The target was a C_GCAxxG_C_C family protein from Mogibacterium, possibly a single domain of it.

Target sequence: MTKETVAENFKNGIDCGQVVAGQFEEETGYSLSQLRKMSACYAAGMMRGETCGAVLAAYNVIGLIYGHDEEGDDVQKGQMLQKMLRFNELFGEKYSQGFQCKELLGADISTPEGGKKINEENLLFNLCPAICCDVVEVLKKVISE

Starting design, a 65-residue helical minibinder: GPVFDADEEREALFFARFPLFAYVNVHGLSDDPDDEEAMDWYAYLREQYGDVFDRVMAQVRRAVQ

Backbone model:
């Protein structure tokens, strides 16, 4: 997946979380449609400038692969937590500014001032495609370990 | 305001949608002409996006009804 492919998805209405989740059909066993629908509400940090939608989609993928789903399954829960914490470590090394949309962009999209900066500096196309690519790479590394 | 070709229009729809929806999600949709922050923000977006802003605003209004 390239930054150019991500940007084209954005132009077609497929948002950053959907782009990330959609890369993991094989690993999750879920269809593209299911992965996109599951991640659709994450855009623009849940429309609040909060946690990056790409990061939220990565957590969905980790949950689908490693998540515990039975009462008292502490072993599976521990494995999921290990993978989540590893993802957080690797993503945090690449992005020291934080995990939130507003931190990663340096602008709060829910405010007029932040929205103006995002528009005038083209931040959604200058920053978010690279973030999506990096999230996919980090997530692939976590899965392969 | 600006006139967009088809490819520019897709970009404009993407750009205009999130700032307006995020603002409305956090602050609500305001039609009060005395709400200077909201009116100034809508005027800025309309200037940047022209007719695309009007379409996005219509989507926002339907979403909050």
């Amino acid at each position: 997946m390239t930054k150019e492919t991500v940007a084209e998805n954005f132009k077609n209405g497929i948002d950053c979380g959907q782009v990330v989740a959609g890369q993991f059909e094989e690993e999750t066993g879920y269809s593209l449609s299911q992965l996109r629908k599951m991640s659709a509400c994450y855009a623009a940090g849940m429309m609040r400038g909060e946690t990056c939608g790409a990061v939220l989609a990565a957590y969905n993928v980790i949950g689908l692969i490693y998540g515990h789903d039975e009462e008292g399954d502490d072993v599976q829960k521990g494995q999921m937590l290990q993978k989540m914490l590893r993802f957080n470590e690797l993503f945090g090394e690449k992005y020291s500014q934080g995990f939130q949309c507003k931190e990663l962009l340096g602008a709060d999209i829910s405010t007029p001032e932040g929205g103006k900066k995002i528009n005038e500096e083209n931040l959604l196309f200058n920053l978010c495609p690279a973030i999506c690519c990096d999230v996919v790479e980090v997530l692939k590394k976590v899965i392969s370990e | 305001g600006p006139v967009f070709d088809a490819d520019e229009e897709r970009e404009a729809l993407f750009f205009a949608r999130f700032p307006l929806f995020a603002y409305v999600n956090v602050h609500g949709l305001s039609d009060d002409p005395d709400d200077e922050e909201a009116m100034d923000w809508y005027a800025y977006l309309r200037e940047q996006y022209g007719d695309v802003f009007d379409r996005v605003m219509a989507q926002v209004r339907r979403a909050v009804q």

The site on the target included a polar edge (Glu8, Lys11, Asn12), a hydrophobic patch (Phe10, Leu124, Phe125), loops carrying Asp15, Ala43, Ala44, Met47, Ile109 and Ser110, and a helical stretch from Pro112 to Glu120. The binder met it with its first two helices.

All structures and outcomes were computed, so each comparison rested on a predicted interface and no assay. Every candidate was made from the working design, meaning the best design up to that point.

## Candidate 1: R10M+V26I

Both changes lay in the binder's first helix. Arg10 had formed a salt bridge with target Glu8, leaned on Lys11 and hydrogen-bonded to Asn12, while binder Val26 had touched target Ser110. Predicted binding was diminished by the pair, which was dropped. Met10 touched only target Asn12, and Ile26 added target Arg48. Binder Asp7 lost its salt bridge to target Lys11, and binder His27 its hydrogen bond to the target backbone. The lost polar pairings probably outweighed the added packing.

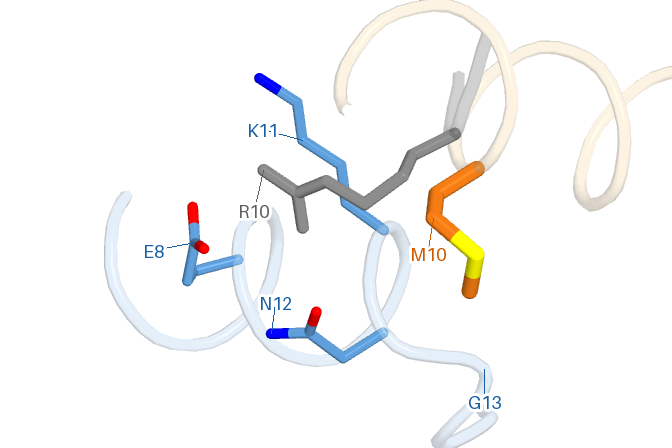
R10M beside target Glu8, Lys11 and Asn12, with the old side chain gray, the new one orange and target residues blue. Only one of the repeated predictions is pictured each time, with dashes for its possible hydrogen bonds; some don't hold up in repeat predictions, and the text doesn't count them.

## Candidate 2: F18Q+W41Y

Binder Phe18, in the first helix, had rested against target Asp15, Ala43, Ala44 and Met47. Trp41, in the binder's second helix, had covered target Pro112, Gly115 and Lys116. Compared with the working design, this binder showed a gain in predicted affinity, and both changes were kept. Gln18 hydrogen-bonded to target Asp15 and touched Leu124, while Tyr41 retained target Pro112 and Lys116. An amide plausibly suited the aspartate better than a nonpolar ring had, though neither change was tested alone.

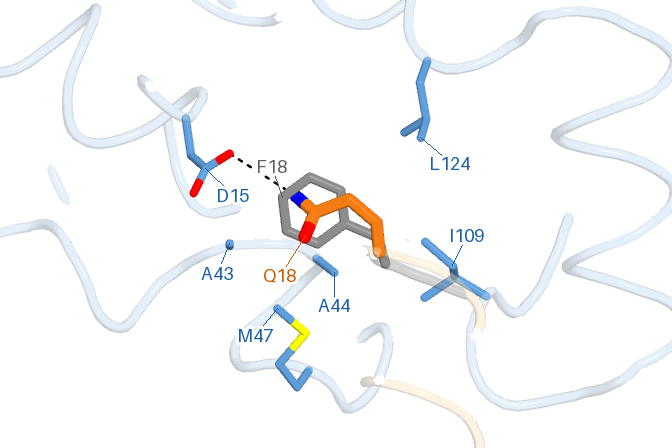
F18Q among target Asp15, Ala43, Ala44, Met47 and Leu124.

## Candidate 3: E11D+F14I

In the binder's first helix, Glu11 had touched target Lys11 and Phe125, and Phe14 had sat on target Phe10, Leu124 and Phe125. Against the working design, the pair lost on modelled binding. Asp11 and Ile14 each reached only target Lys11, and the salt bridges of binder Asp7 and Arg10 disappeared. The shorter side chains seemed unable to cover the hydrophobic patch.

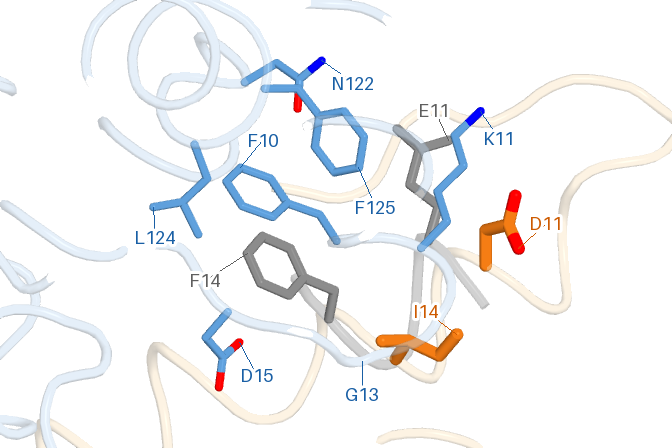
E11D+F14I near target Phe10, Lys11, Leu124 and Phe125.

## Candidate 4: Y23F+Y44H

Binder Tyr23, in the first helix, had touched target Pro112. Tyr44, in the second, had lain along target Lys116 and hydrogen-bonded to Glu120. Carrying these changes, the binder was predicted to bind worse than the working design. Phe23 touched target Ser110 as well as Pro112, while His44 kept target Lys116 without the hydrogen bond. Histidine may have been too short to reach the glutamate, but either change could have been costly.

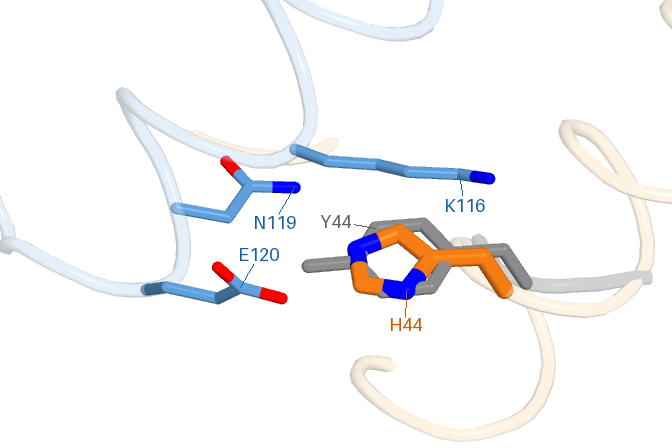
Y44H beside target Lys116, Asn119 and Glu120.

## Candidate 5: E11D+F14Y

Binder Glu11, which had touched target Lys11 and Phe125, was again shortened, and binder Phe14 on the hydrophobic patch received a hydroxyl. The prediction suggested that this made a less potent binder than the working design. Tyr14 kept the patch contacts. Asp11 formed a salt bridge with target Lys11 but left Phe125, and binder Asp7 lost its own bridge to that lysine. Reduced packing, or a hydroxyl in nonpolar surroundings, could have accounted for the loss.

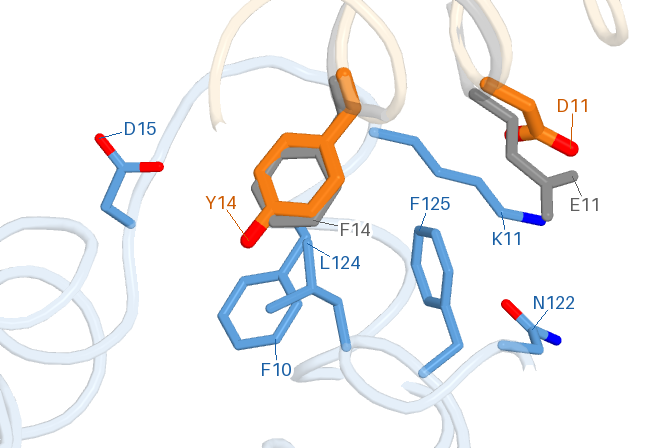
E11D+F14Y with target Phe10, Lys11, Leu124 and Phe125.

## Candidate 6: E11K+Y41F

The charge of binder Glu11, next to target Lys11 and Phe125, was reversed, and binder Tyr41, on target Pro112 and Lys116, had its hydroxyl removed. After these changes, the binder was expected to hold the target less tightly. The new lysine touched only target Phe125, and Phe41 kept both partners. Binder Gln18 lost its hydrogen bond to target Asp15, although the backbone of binder Phe15 gained one to target Asn119. With binder Arg10 now close to target Lys11, crowded positive charge was a plausible cause.

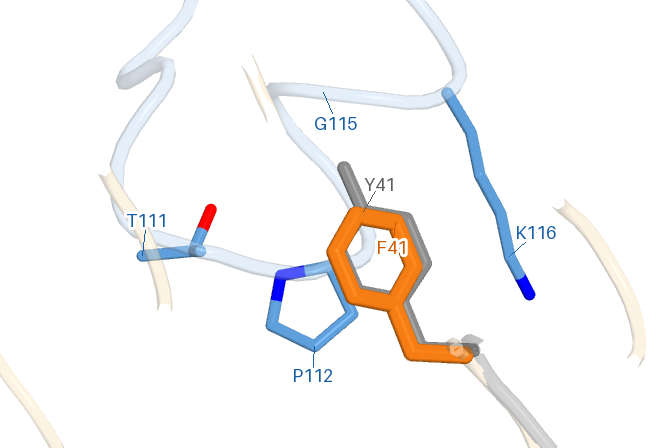
Y41F against target Pro112, Gly115 and Lys116.

## Candidate 7: Y23F+M57I

Binder Tyr23 had touched target Pro112, whereas Met57, in the binder's third helix, had no lasting contact with the target. Computed binding was diminished by the pair. Phe23 again added target Ser110, and Ile57 stayed out of the interface. The contacts did not explain the loss.

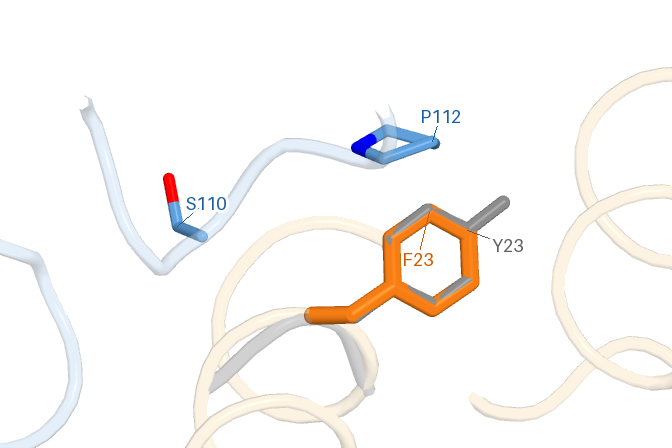
Y23F beside target Ser110 and Pro112.

## Candidate 8: Q18I+Y41D

Binder Gln18 had hydrogen-bonded to target Asp15 and touched Leu124, and binder Tyr41 had covered target Pro112 and Lys116. Relative to the working design, this candidate showed a large loss of predicted affinity. The binder could not be placed reliably on the target, so no new contacts could be read. Removing a hydrogen-bonding group from one helix and an aromatic surface from the other may have undermined both at once.

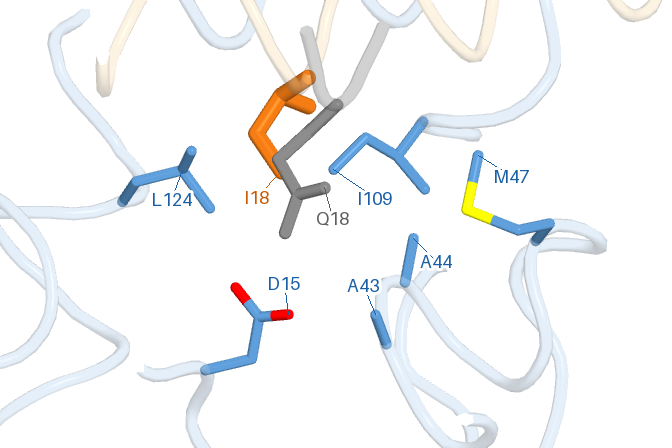
Q18I with target Asp15, Ala44, Met47 and Leu124.

## Candidate 9: R10D+F14R

Binder Arg10 had engaged target Glu8, Lys11 and Asn12, and binder Phe14 had occupied the hydrophobic patch. In the prediction, the pair lost to the working design on binding. Asp10 made no lasting contact, while Arg14 left the patch for target Asn12 and the backbone of target Lys11. Binder Asp7 lost its salt bridge, and binder Glu11 its contact with target Phe125. Both charges looked misplaced, with an acid near target Glu8 and a base where nonpolar packing had been.

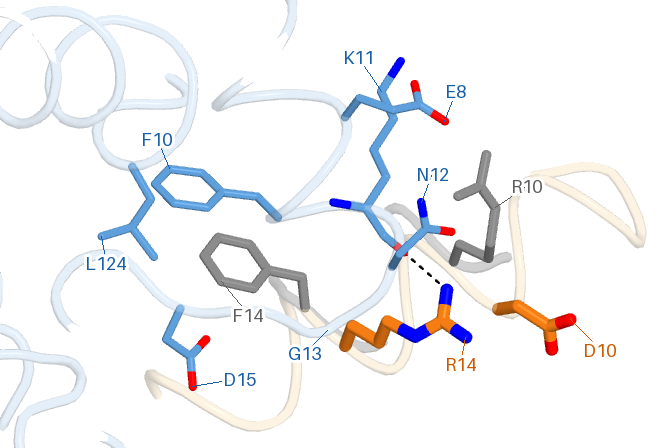
R10D+F14R near target Glu8, Phe10, Lys11, Asn12 and Leu124.

## Candidate 10: R17Q+Y49K

Binder Arg17, in the first helix, had no regular partner on the target, and Tyr49, in the second, had hydrogen-bonded to target Asn119. With both changes, the binder was predicted to bind better than the working design, and replaced it. Gln17 remained out of contact, and Lys49 preserved the hydrogen bond. New packing appeared between binder Asp7 and target Lys11, and between binder Phe15 and target Ile118. The first helix may have settled closer, but neither change could be credited alone.

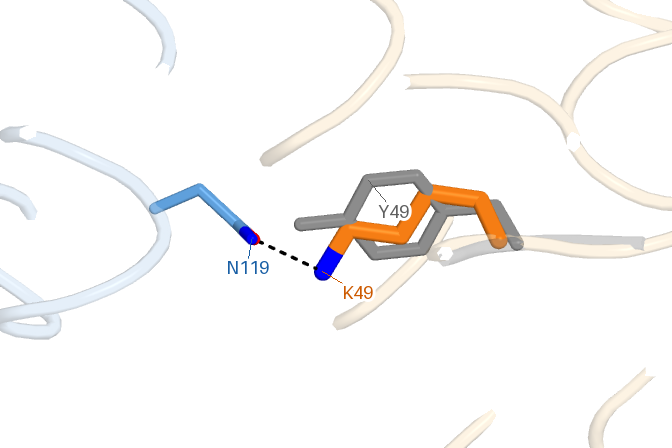
Y49K beside target Asn119.

## Candidate 11: A22G+Y23F

Binder Ala22, in the first helix, had nestled among target Met47, Ile109 and Ser110, with its neighbour Tyr23 on target Pro112. As modelled, the changes left the binder far less potent at binding than the working design. Gly22 hardly reached those three residues, and binder Pro19 lost target Ile109, while Phe23 kept target Pro112. Glycine lacks alanine's methyl and tends to loosen helices, which probably added to any cost of Y23F.

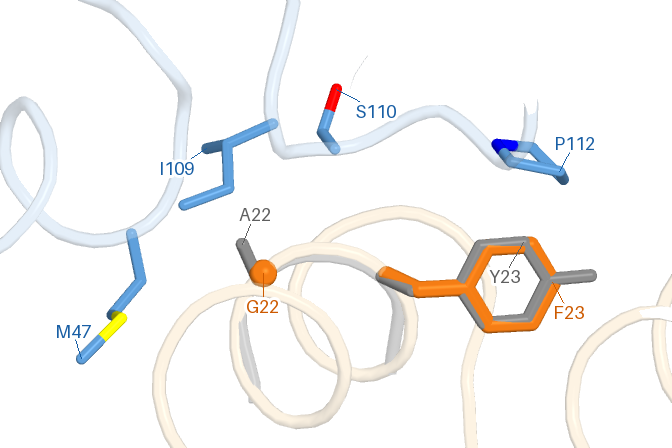
A22G+Y23F against target Met47, Ile109, Ser110 and Pro112.

## Candidate 12: R10H+E37Q

Binder Arg10 had bridged to target Glu8 and contacted Lys11 and Asn12. Glu37, in the binder's second helix, had touched target Pro112. Following these changes, the binder was expected to bind much less tightly. His10 touched only target Lys11, and binder Asp7 lost its hold on that lysine. Gln37 kept target Pro112, so the broken network at the polar edge seemed the likelier cause.

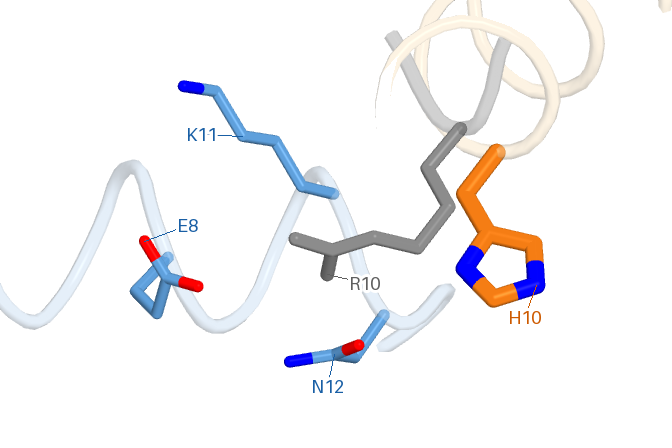
R10H beside target Glu8, Lys11 and Asn12.

## Candidate 13: E37Q+Q48A

In the binder's second helix, Glu37 had touched target Pro112 and Gln48 had hydrogen-bonded to target Asn119. Predicted binding was essentially unaffected, and the working design stayed. Gln37 kept its contact, Ala48 only grazed target Asn119, and binder Phe15 lost target Leu124. Neither the charge at 37 nor the hydrogen bond at 48 appeared essential, which strengthened the suspicion of R10H in the preceding candidate.

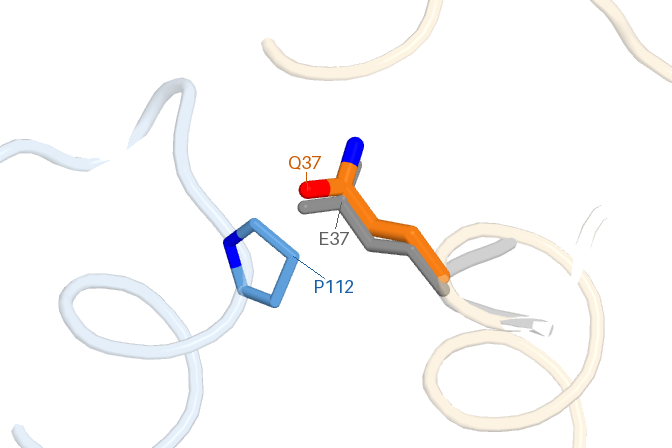
E37Q next to target Pro112.

## Candidate 14: E11Q

Binder Glu11, which lay against target Phe125 in the working design, became its neutral amide. The binder showed about the same predicted affinity, and the change was not kept. Gln11 touched both target Lys11 and Phe125. A side chain of this length apparently served without a negative charge.

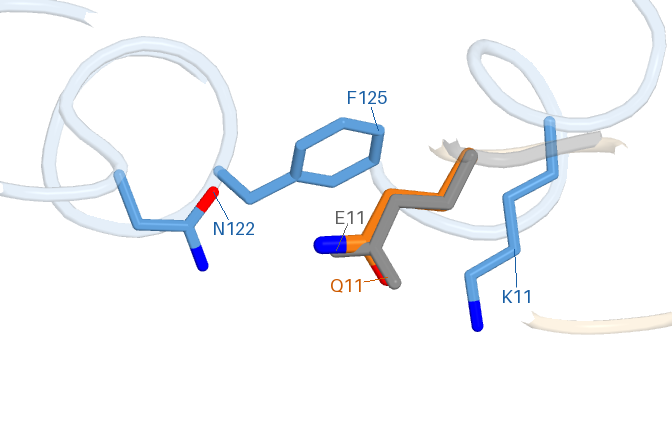
E11Q with target Lys11, Asn122 and Phe125.

## Candidate 15: H27N

Binder His27, in the first helix, had hydrogen-bonded to the backbone of target Ser110. The change roughly tied with the working design on computed binding and was set aside. Asn27 made the same bond, and binder Asp40 gained a salt bridge with target Lys116 to no evident benefit. The amide seemed an adequate substitute for the histidine ring.

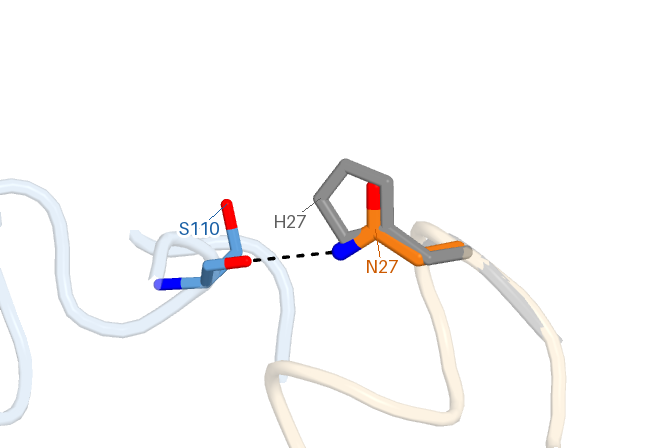
H27N beside target Ser110.

## Candidate 16: R10Y+Y41F

Binder Arg10 had engaged target Glu8, Lys11 and Asn12, and binder Tyr41 had rested on target Pro112 and Lys116. Carrying the pair, the binder was predicted to bind far worse than the working design. Tyr10 found no lasting partner, and binder Asp7 again lost target Lys11, while Phe41 kept its contacts. Loss of the arginine's network was the likeliest reason, though a cost from Y41F could not be excluded.

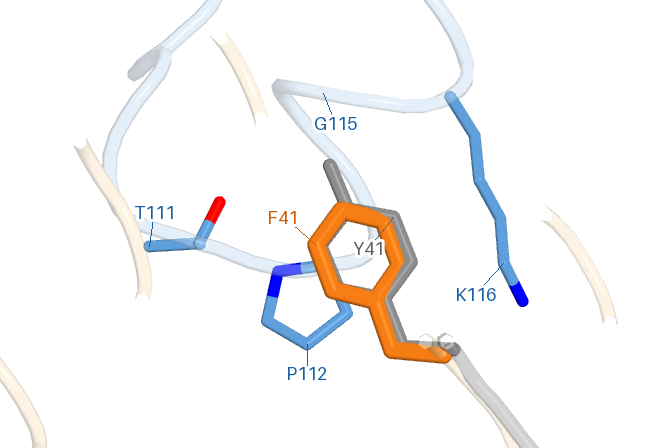
Y41F near target Thr111, Pro112, Gly115 and Lys116.

## Candidate 17: P19A

Binder Pro19, within the first helix, had touched target Ile109. The prediction suggested that alanine made the binder far more potent at binding than the working design, and the change was adopted. Ala19 scarcely reached target Ile109, while binder Phe14 gained a contact with target Asp15. These small shifts hardly explained so large a gain. Proline cannot donate a backbone hydrogen bond, so its replacement may have allowed a more regular helix.

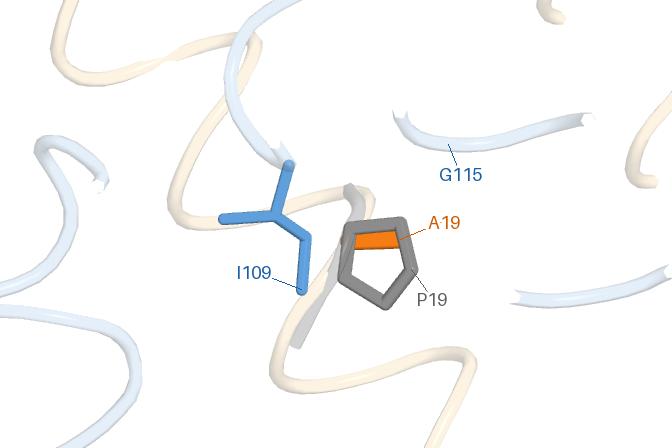
P19A near target Ile109 and Gly115.

## Candidate 18: H27N

Binder His27, still hydrogen-bonded to the backbone of target Ser110, was changed again, now alongside Ala19. Afterwards the binder was expected to bind about as tightly as the working design, which was retained. Asn27 preserved the bond, and binder Val26 added a contact with target Arg48. The two polar residues again appeared interchangeable.

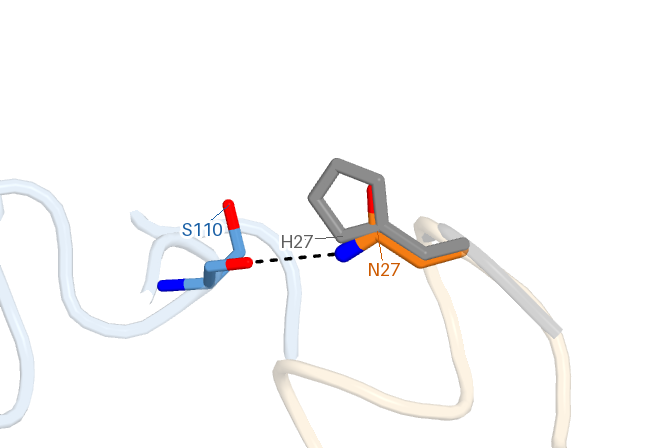
H27N with target Ser110.

## The resulting design

The best design was candidate 17, carrying R17Q+F18Q+P19A+W41Y+Y49K. It was predicted to bind far better than the starting design, with a confidently modelled interface.

Final sequence: GPVFDADEEREALFFAQQALFAYVNVHGLSDDPDDEEAMDYYAYLREQKGDVFDRVMAQVRRAVQ

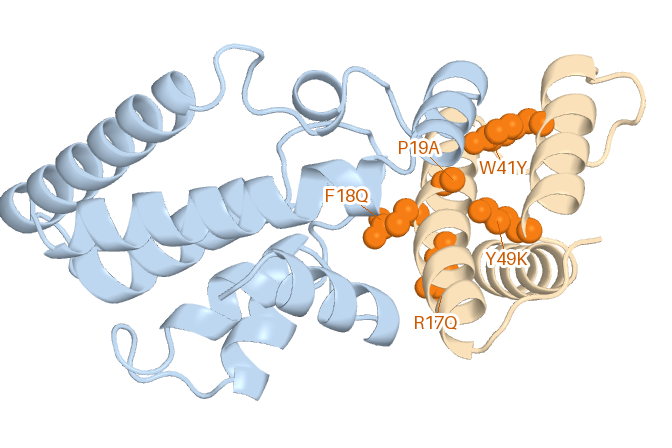
The whole final complex, with the target pale blue, the binder pale orange and side chains that differ from the start as orange spheres.

## What the predictions favored

The binder's first helix carried most of the interface. At the polar edge, the predictions favored binder Arg10 paired with target Glu8, and binder Asp7 with target Lys11. Every candidate that replaced the arginine lost both salt bridges and fared worse, although each carried a second change. On the hydrophobic patch they favored binder Phe14, supported by the unvaried Phe15 and by glutamate or glutamine at 11. Further along, they favored glutamine at 18 facing target Asp15, alanine at 22 against the target's loops, and histidine or asparagine at 27 for the backbone of target Ser110. Alanine in place of proline at 19 was the only gain traced to a single change.

On the second helix, the favored design had tyrosines at 41 and 44 along target Pro112, Lys116 and Glu120, and lysine at 49 hydrogen-bonded to target Asn119. Binder positions 37 and 48 appeared more tolerant.

With the caution that all the losses came from paired changes, the predictions argued against aspartate or lysine at binder position 11, a smaller, hydroxylated or charged residue at 14, isoleucine at 18 together with aspartate at 41, glycine at 22, and removing the hydroxyl from binder Tyr23 or Tyr41.